A surface that mixes carboxylates with exposed hydrocarbon sets a binder two tasks: acidic groups need polar partners to replace the water they give up, while nonpolar patches need a cover of matching shape. The site considered here, formed by strands and loops of a YceI-like domain-containing protein from Algoriphagus, is such a surface, and the binder is a nanobody. All structures and binding effects described are a model's predictions, not measurements.

Target sequence: MVPFQSLLILIWPVLFDTSPKEEVINWKVTRDSMLEVLGTTNVSKFTCENYEYTGQEYLIQRIPEGQEVGQWSGEVRITSRNFDCDNELMTKDFKKTIEVEKFPTITVKFLGLTKASETPTQKNLMGQVEITMVGISRIYDISCVFLASQNNSALLSGERRIQLSDFNIEPPEKFFGALKVSDSIAVNFYLVLERQDLMTSD

Starting nanobody: QVQLVEYGGGSVQAGGYLRLSCVASGSKRRLKDVGWYRQAPGKERELVASIILSVVTIYADSVKGRFTISRDNAKNTVYLQMNSLKPEDTAVYYCAARLRFSETKFYWGQGTQVTVSS

The predicted pose of the binder on its target:
């Protein structure tokens, strides 16, 4: 015979949801999003732009009761052949270096961004990202800026310096070593976000 | 050679409207940051409106609710819709833009005159 008080105690925690109420905002990553890679060689600087985001991903903002900002997470898939660099030869060499035919997708997974500081107009976020490139995954600390706009739109931007050797990528050399790309590159991302209608997502 | 050209300036009566455009040529890259600036005679150049990519807009307090910045990526063009114009809006209007966020230098147009008569 189950004790009356023991059964009520077990049922009561299950029936009474003690989880904080939380708001969930789905931020659609729009096609205006872009990624910028800044590199150097022994003689010059160069820039490659991933100019056409074609994915259908979302970033999810979860705001527990009593918090104003909460946490962002989600995954963004970048089409690796959509890179365009300063000139056609550099574009071809970059695409060969990242093996776009074999690895058509670069994945950036936000593992949880939380507020580090804020002003009235922007939020500074910190957290980690997992970047998967050429079949290899690496985790980096990252700082981001979140700028909300009036039309349920926002910009999430961030910057991270990475090393090609983290992904077992040999930096390119041209002209028998006269032109050598640095192992260290800067990656800047600019995610143009649209807040999904809560009635359609809830 | 990257060039910015403003179009759409002119003279209107107070309460009227104009639509300015800023057309970029000499690059296939999309405009990244675009700002509309104005300079009245004897005054310093001031920001009127700016847009980052297609989402973050900033307006001077003196034009909020009257002016709207927008863009057409297919035409590499940025617009400034100016409604409810006032004589105080009389100035030369300039666009400024960069084609890469990594650039520190902005490209400037030559400007277009806007004159609002009372």
């Amino acid at each position: 015979m189950v004790p009356f008080q023991s059964l009520l105690i077990l049922i009561w925690p299950v029936l009474f949801d003690t989880s904080p109420k939380e708001e969930v905002i789905n931020w659609k990553v729009t096609r205006d999003s872009m990624l910028e890679v800044l590199g150097t060689t022994n003689v010059s600087k160069f820039t490659c732009e991933n100019y056409e985001y074609t994915g259908q991903e979302y970033l999810i903002q979860r705001i527990p009761e009593g918090q104003e900002v909460g946490q962002w997470s989600g995954e963004v898939r970048i089409t690796s052949r959509n890179f365009d660099c300063d000139n056609e030869l550099m574009t071809k060499d970059f695409k060969k270096t990242i093996e776009v035919e074999k690895f058509p997708t670069i994945t950036v997974k936000f593992l949880g961004l939380t507020k580090a500081s804020e002003t009235p107009t922007q939020k500074n976020l910190m957290g980690q990202v997992e970047i998967t490139m050429v079949g290899i995954s690496r985790i980096y600390d990252i700082s981001c800026v979140f700028l909300a706009s009036q039309n349920n739109s926002a910009l999430l931007s961030g910057e991270r310096r990475i090393q090609l050797s983290d992904f077992n990528i040999e930096p390119p050399e041209k002209f028998f070593g006269a032109l050598k790309v640095s192992d260290s590159i800067a990656v800047n991302f600019y995610l143009v976000l649209e807040r999904q209608d809560l009635m359609t997502s809830d | 050679q990257v060039q910015l050209v403003e179009y759409g300036g002119g003279s209107v009566q107070a309460g009227g409207y104009l639509r300015l455009s800023c057309v970029a040529s000499g690059s296939k890259r999309r405009l990244k940051d675009v700002g509309w600036y104005r300079q009245a005679p004897g005054k310093e150049r001031e920001l009127v409106a700016s847009i980052i990519l297609s989402v973050v807009t900033i307006y001077a307090d003196s034009v909020k609710g009257r002016f709207t910045i927008s863009r057409d990526n297919a035409k590499n063009t940025v617009y400034l819709q100016m409604n409810s114009l006032k004589p105080e809006d009389t100035a030369v209007y300039y666009c400024a833009a960069r084609l890469r966020f990594s650039e520190t230098k902005f490209y400037w147009g030559q400007g277009t005159q806007v004159t609002v008569s009372s």

Numbering runs sequentially along each chain, not by an antibody scheme. Changes always refer to the nanobody, and each candidate is built on the working design, the best one so far.

The first candidate is K32R+L99F+R100S. Lys32 in CDR1 lies against target Met34 and pairs with Glu49. In CDR3, Leu99 grazes target Glu49, while Arg100 rests on Thr47 and forms a salt bridge with Asp86. Predicted binding is far worse than for the working design. The new Arg32 and Phe99 reproduce the old contacts, but Ser100 trades its predecessor's for hydrogen bonds to target Glu36 and Glu49, and framework Asn73 releases target Asp32. The lost ion pair is a plausible cost, though not an isolated one.

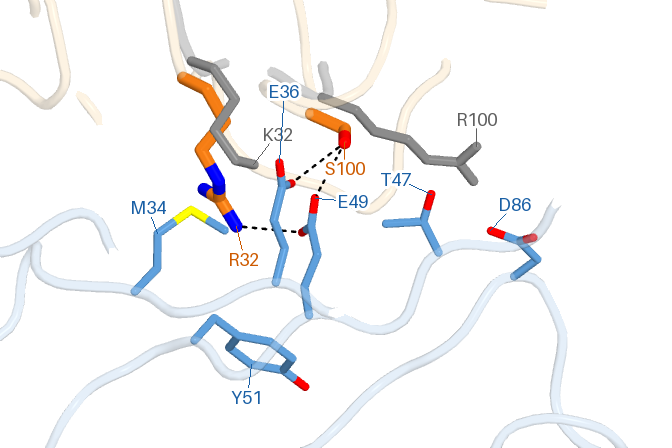
R100S and K32R near target Met34, Glu36, Glu49 and Asp86, with old side chains gray, new ones orange and target residues blue. Each close-up shows one of several predicted models, with close polar atoms joined by dashes; only those that persist from model to model count as bonds in the text.

K32L+V56D alters Lys32, the partner of target Met34 and Glu49, and CDR2 Val56, which sits on target Leu147 and Leu155. Expected affinity declines steeply, and no reliable pose emerges. Removing a counterion and pressing a carboxylate against leucines could each be responsible.

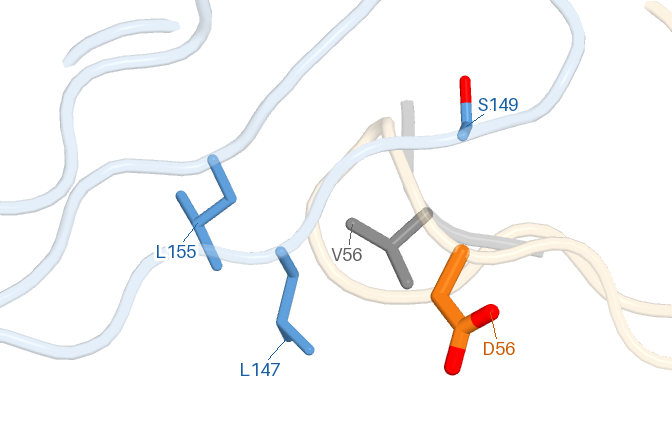
V56D beside target Leu147, Ser149 and Leu155.

In R30H+F101S, CDR1 gives up Arg30, which engages both the carboxylate and backbone of target Asp32. CDR3 gives up Phe101, which covers target Met34 and Tyr190 and hydrogen-bonds through its backbone to Glu36. The pair is predicted to be highly detrimental, leaving the binder's placement uncertain. Histidine is mostly uncharged and serine offers little nonpolar surface, so both contacts may suffer.

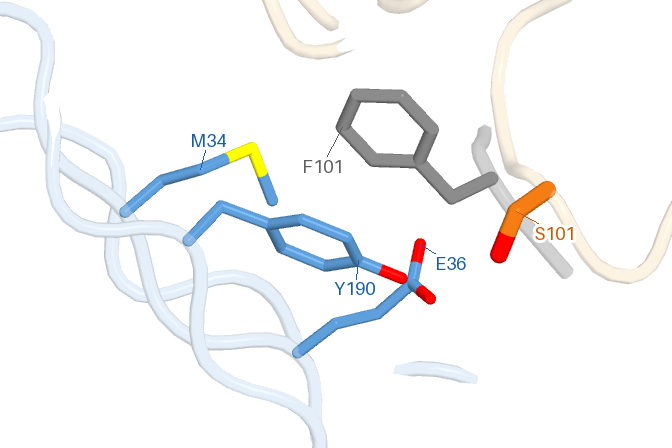
F101S, laid onto the earlier design's pose, with target Met34, Glu36 and Tyr190.

R29P+S54Q+F101R touches all three CDRs, replacing Arg29, paired with target Glu49; Ser54, hydrogen-bonded to target Asp32; and Phe101, on target Met34 and Tyr190. Binding is expected to decrease sharply, and the model settles on no convincing complex. Proline removes a charge and constrains the loop, while arginine brings a charge to a nonpolar patch; either could matter.

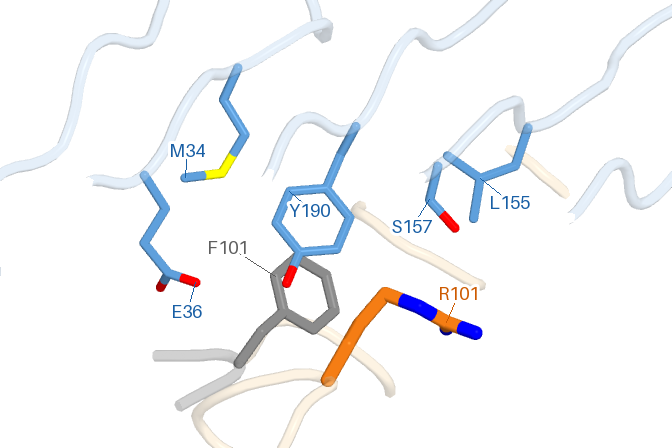
F101R among target Met34, Glu36, Leu155 and Tyr190.

R100Y acts alone on the arginine that meets target Thr47 and Asp86. Modelled binding is diminished. Tyr100 still lies on Thr47 but cannot form the salt bridge, suggesting that the charge matters beyond simple packing. Binder Ser54 and Asn73 also lose their hydrogen bonds to target Asp32, as does Val55 to Ser149.

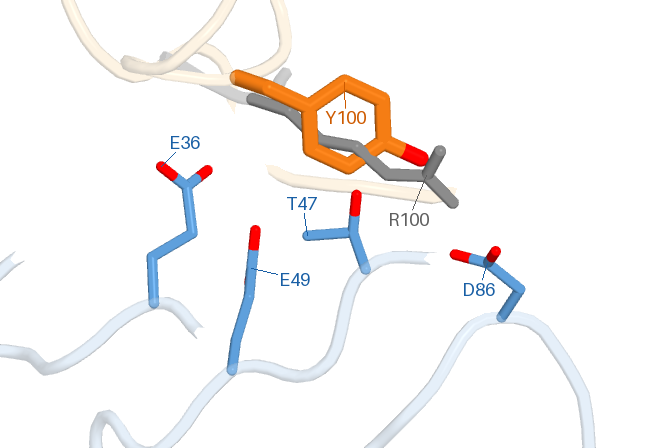
R100Y with target Thr47, Glu49 and Asp86.

F101I replaces the ring over target Met34 and Tyr190. The prediction is worse than for the working design. Ile101 keeps Tyr190 and the backbone bond to Glu36 but leaves Met34. Binder Leu53 gains target Tyr190, while Arg29 loses Glu49, and Ser54 and Asn73 lose Asp32. A side chain branched so near the backbone may fit poorly and shift the binder.

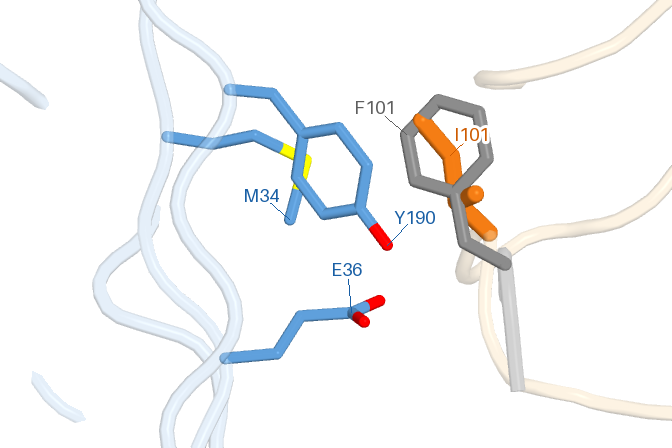
F101I against target Met34, Glu36 and Tyr190.

K28A shortens a CDR1 lysine that has no persistent contact with the target. Predicted affinity declines. Alanine makes no lasting contact either, so the interface offers no explanation.

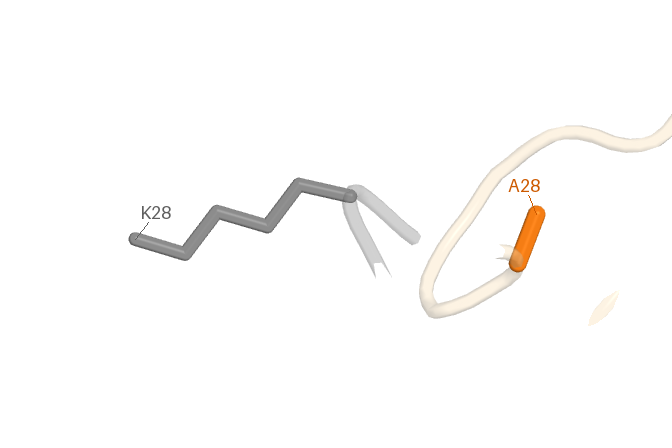
K28A, with the old binder laid onto the new pose and no target residue near enough to draw.

S54Q+V55L+T57I reworks CDR2. Ser54 bonds to target Asp32, Val55 packs against target Ser153 and Ala154 with a backbone bond to Ser149, and Thr57 has no regular partner. The set is predicted to be very harmful to binding, and its pose is unresolved. All three side chains grow, so crowding is possible, but no single change can be blamed.

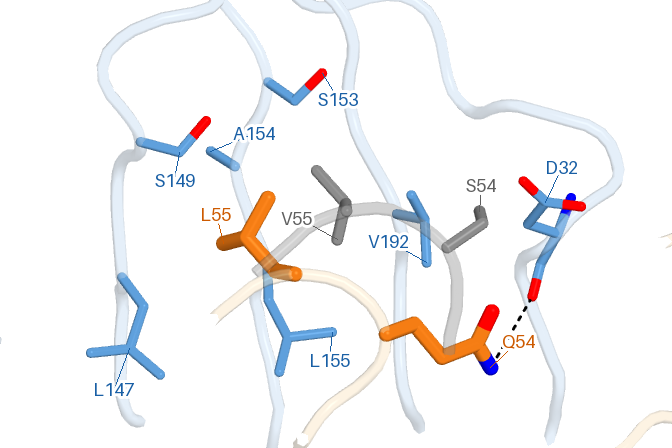
V55L and S54Q near target Asp32, Ser149, Ser153 and Ala154.

R29L+K32R+S54V changes both binder residues paired with target Glu49, along with the serine bonded to target Asp32. Binding is expected to fall far below that of the working design, with no dependable pose. Leucine and valine cannot replace the polar contacts to these acids, a likely cost, although a contribution from the binder's Arg32 cannot be excluded.

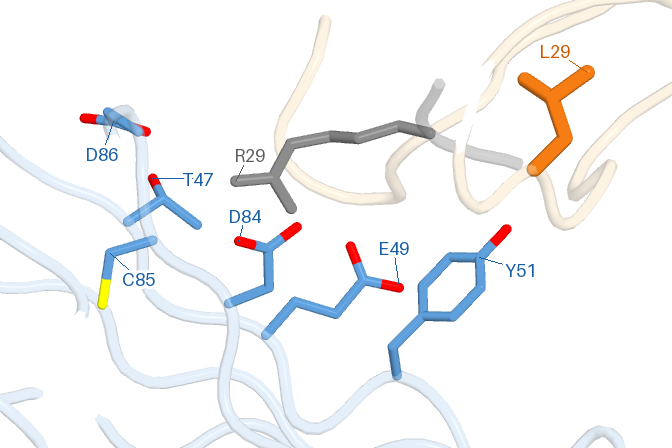
R29L facing target Glu49, Asp84, Cys85 and Asp86.

V56I adds one carbon to the valine on target Leu147 and Leu155. Modelled binding is enhanced, and this candidate becomes the working design. Ile56 touches the same leucines, presumably filling the space against them more completely while keeping valine's branched, nonpolar character.

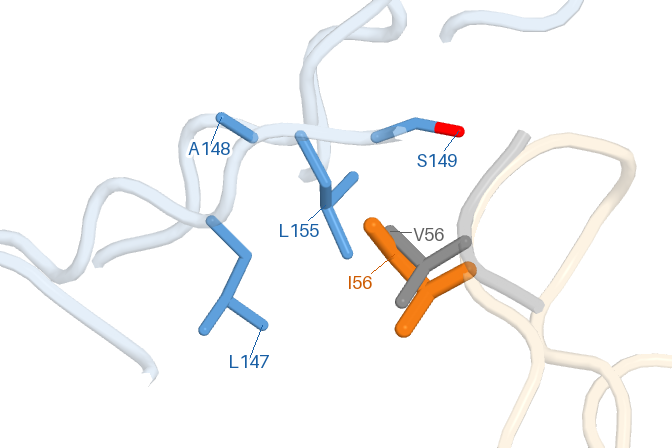
V56I against target Leu147, Ser149 and Leu155.

Next comes R29G+L53I+R100K. In the working design, Arg29 pairs with target Glu49 and Asp84 and bonds to the backbone of Asp84 and Cys85. Leu53 in CDR2 meets target Val192, and Arg100 meets Thr47 and Asp86. The prediction is far worse, and no trustworthy arrangement is found. Glycine erases the whole Arg29 network, a likely penalty, so the two conservative changes cannot be judged separately.

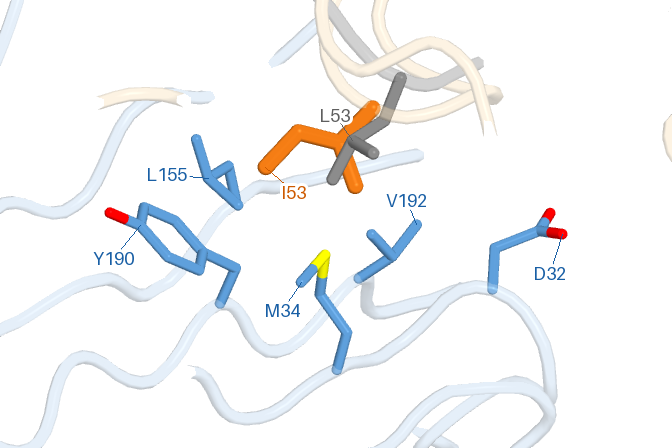
L53I among target Met34, Leu155, Tyr190 and Val192.

V55T+T57L+F101M starts from Val55, on target Ser153, Ala154 and Val192 with a backbone bond to Ser149; Thr57, still unpartnered; and Phe101, on target Met34 and Tyr190. Predicted affinity improves, and all three changes are carried forward.

CDR2 rearranges its contacts. Thr55 keeps target Val192 and hydrogen-bonds to Asp32, which binder Ser54 releases. Leu57 takes over the backbone bond to target Ser149 and lies against Gln150, while Ile56 moves from Leu147 to Ser149. Met101 retains target Glu36 and Tyr190, and Leu53 now covers Met34 and Tyr190. Since methionine also leaves Met34, that loss alone is unlikely to explain the isoleucine result; flexibility may help here, though credit belongs to the set.

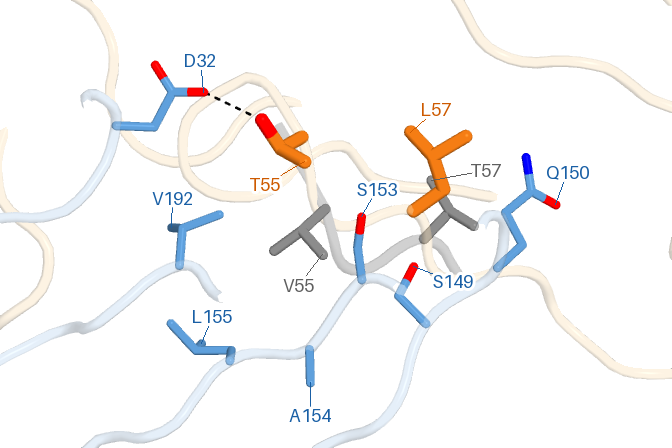
V55T and T57L with target Asp32, Ser149, Gln150 and Val192.

S54L replaces a serine that now only brushes target Asp32. It is predicted to be about neutral for binding and is not retained. Leu54 packs against Asp32, and binder Thr55 gains a backbone bond to target Asn151. With Thr55 serving the aspartate, position 54 apparently no longer needs to be polar.

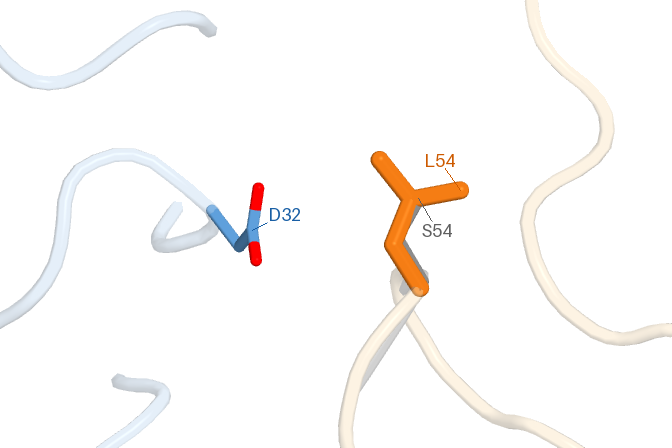
S54L next to target Asp32.

K28T+I58V changes the noncontacting Lys28 and CDR2 Ile58, which rests on target Leu147. Binding is expected to stay roughly level, so the working design stands. Thr28 makes no stable contact, and the shorter Val58 scarcely reaches Leu147. That packing may be worth little, unless the changes offset each other. The result also argues against a strict need for lysine at position 28.

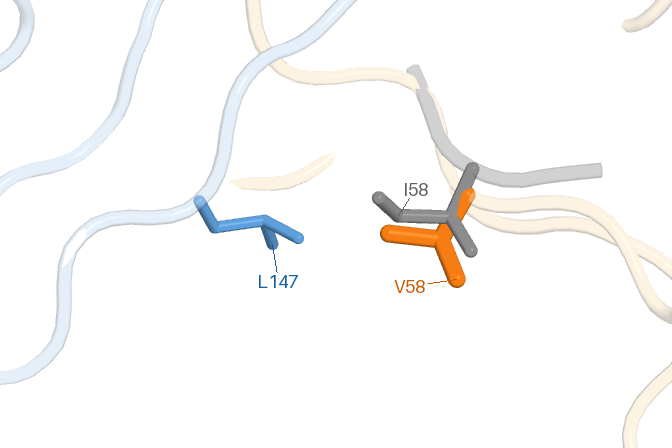
I58V beside target Leu147.

S54N+K105D alters the serine at the edge of target Asp32 and a CDR3 lysine with no settled target contact. Modelled binding is enhanced, and both changes are kept. Asn54 also just skims Asp32 and Asp105 stays unengaged, but binder Arg30 gains a hydrogen bond to the backbone of target Tyr51. An indirect effect on loop placement is possible; the local contacts do not explain the gain.

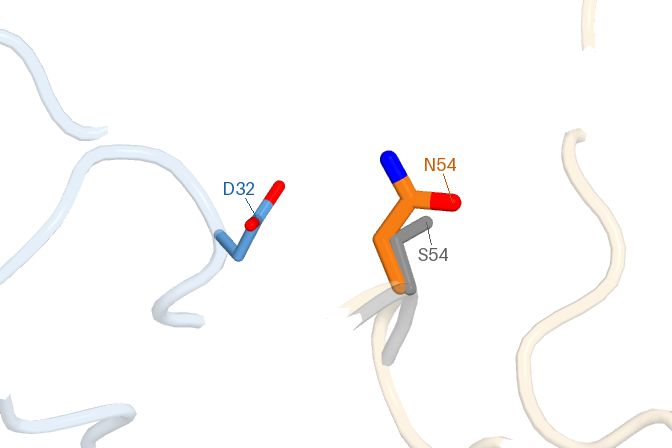
S54N next to target Asp32.

This candidate is the best overall. It carries S54N+V55T+V56I+T57L+F101M+K105D, has a confidently modelled interface, and is predicted to bind far better than the starting nanobody.

Final nanobody: QVQLVEYGGGSVQAGGYLRLSCVASGSKRRLKDVGWYRQAPGKERELVASIILNTILIYADSVKGRFTISRDNAKNTVYLQMNSLKPEDTAVYYCAARLRMSETDFYWGQGTQVTVSS

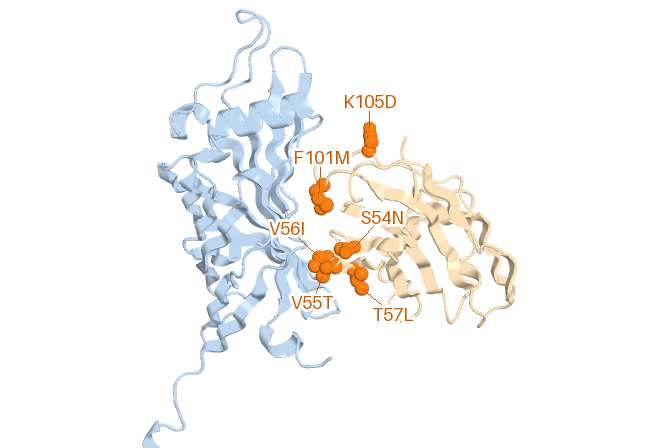
The final complex, with the target pale blue, the binder pale orange and side chains that differ from the start as orange spheres.

For this target, the predictions favor cations placed directly against its acids: binder Arg29 at Glu49 and Asp84, Lys32 at Glu49, and Arg100 at Asp86. The evidence is cleanest at position 100, the only one of these changed alone. Binder Arg30 adds a bond to the backbone of target Tyr51, and Thr55 offers a hydroxyl to Asp32 while packing on Val192.

On the nonpolar surface, they favor well-fitted hydrophobic side chains: binder Leu53 over target Met34, Tyr51, Tyr190 and Val192, isoleucine rather than valine at 56 by Leu155, and methionine or phenylalanine at 101 on Tyr190. Backbone bonds secure the loops, from binder Leu57 to target Ser149 and from Met101 and Ser102 to Glu36. Positions 54 and 58 appear more tolerant in the rearranged CDR2.

The predictions disfavor removing the interface cations, placing isoleucine at 101 or alanine at 28 and, on the weaker evidence of combined changes, putting charged or small polar side chains at the hydrophobic positions 56 and 101.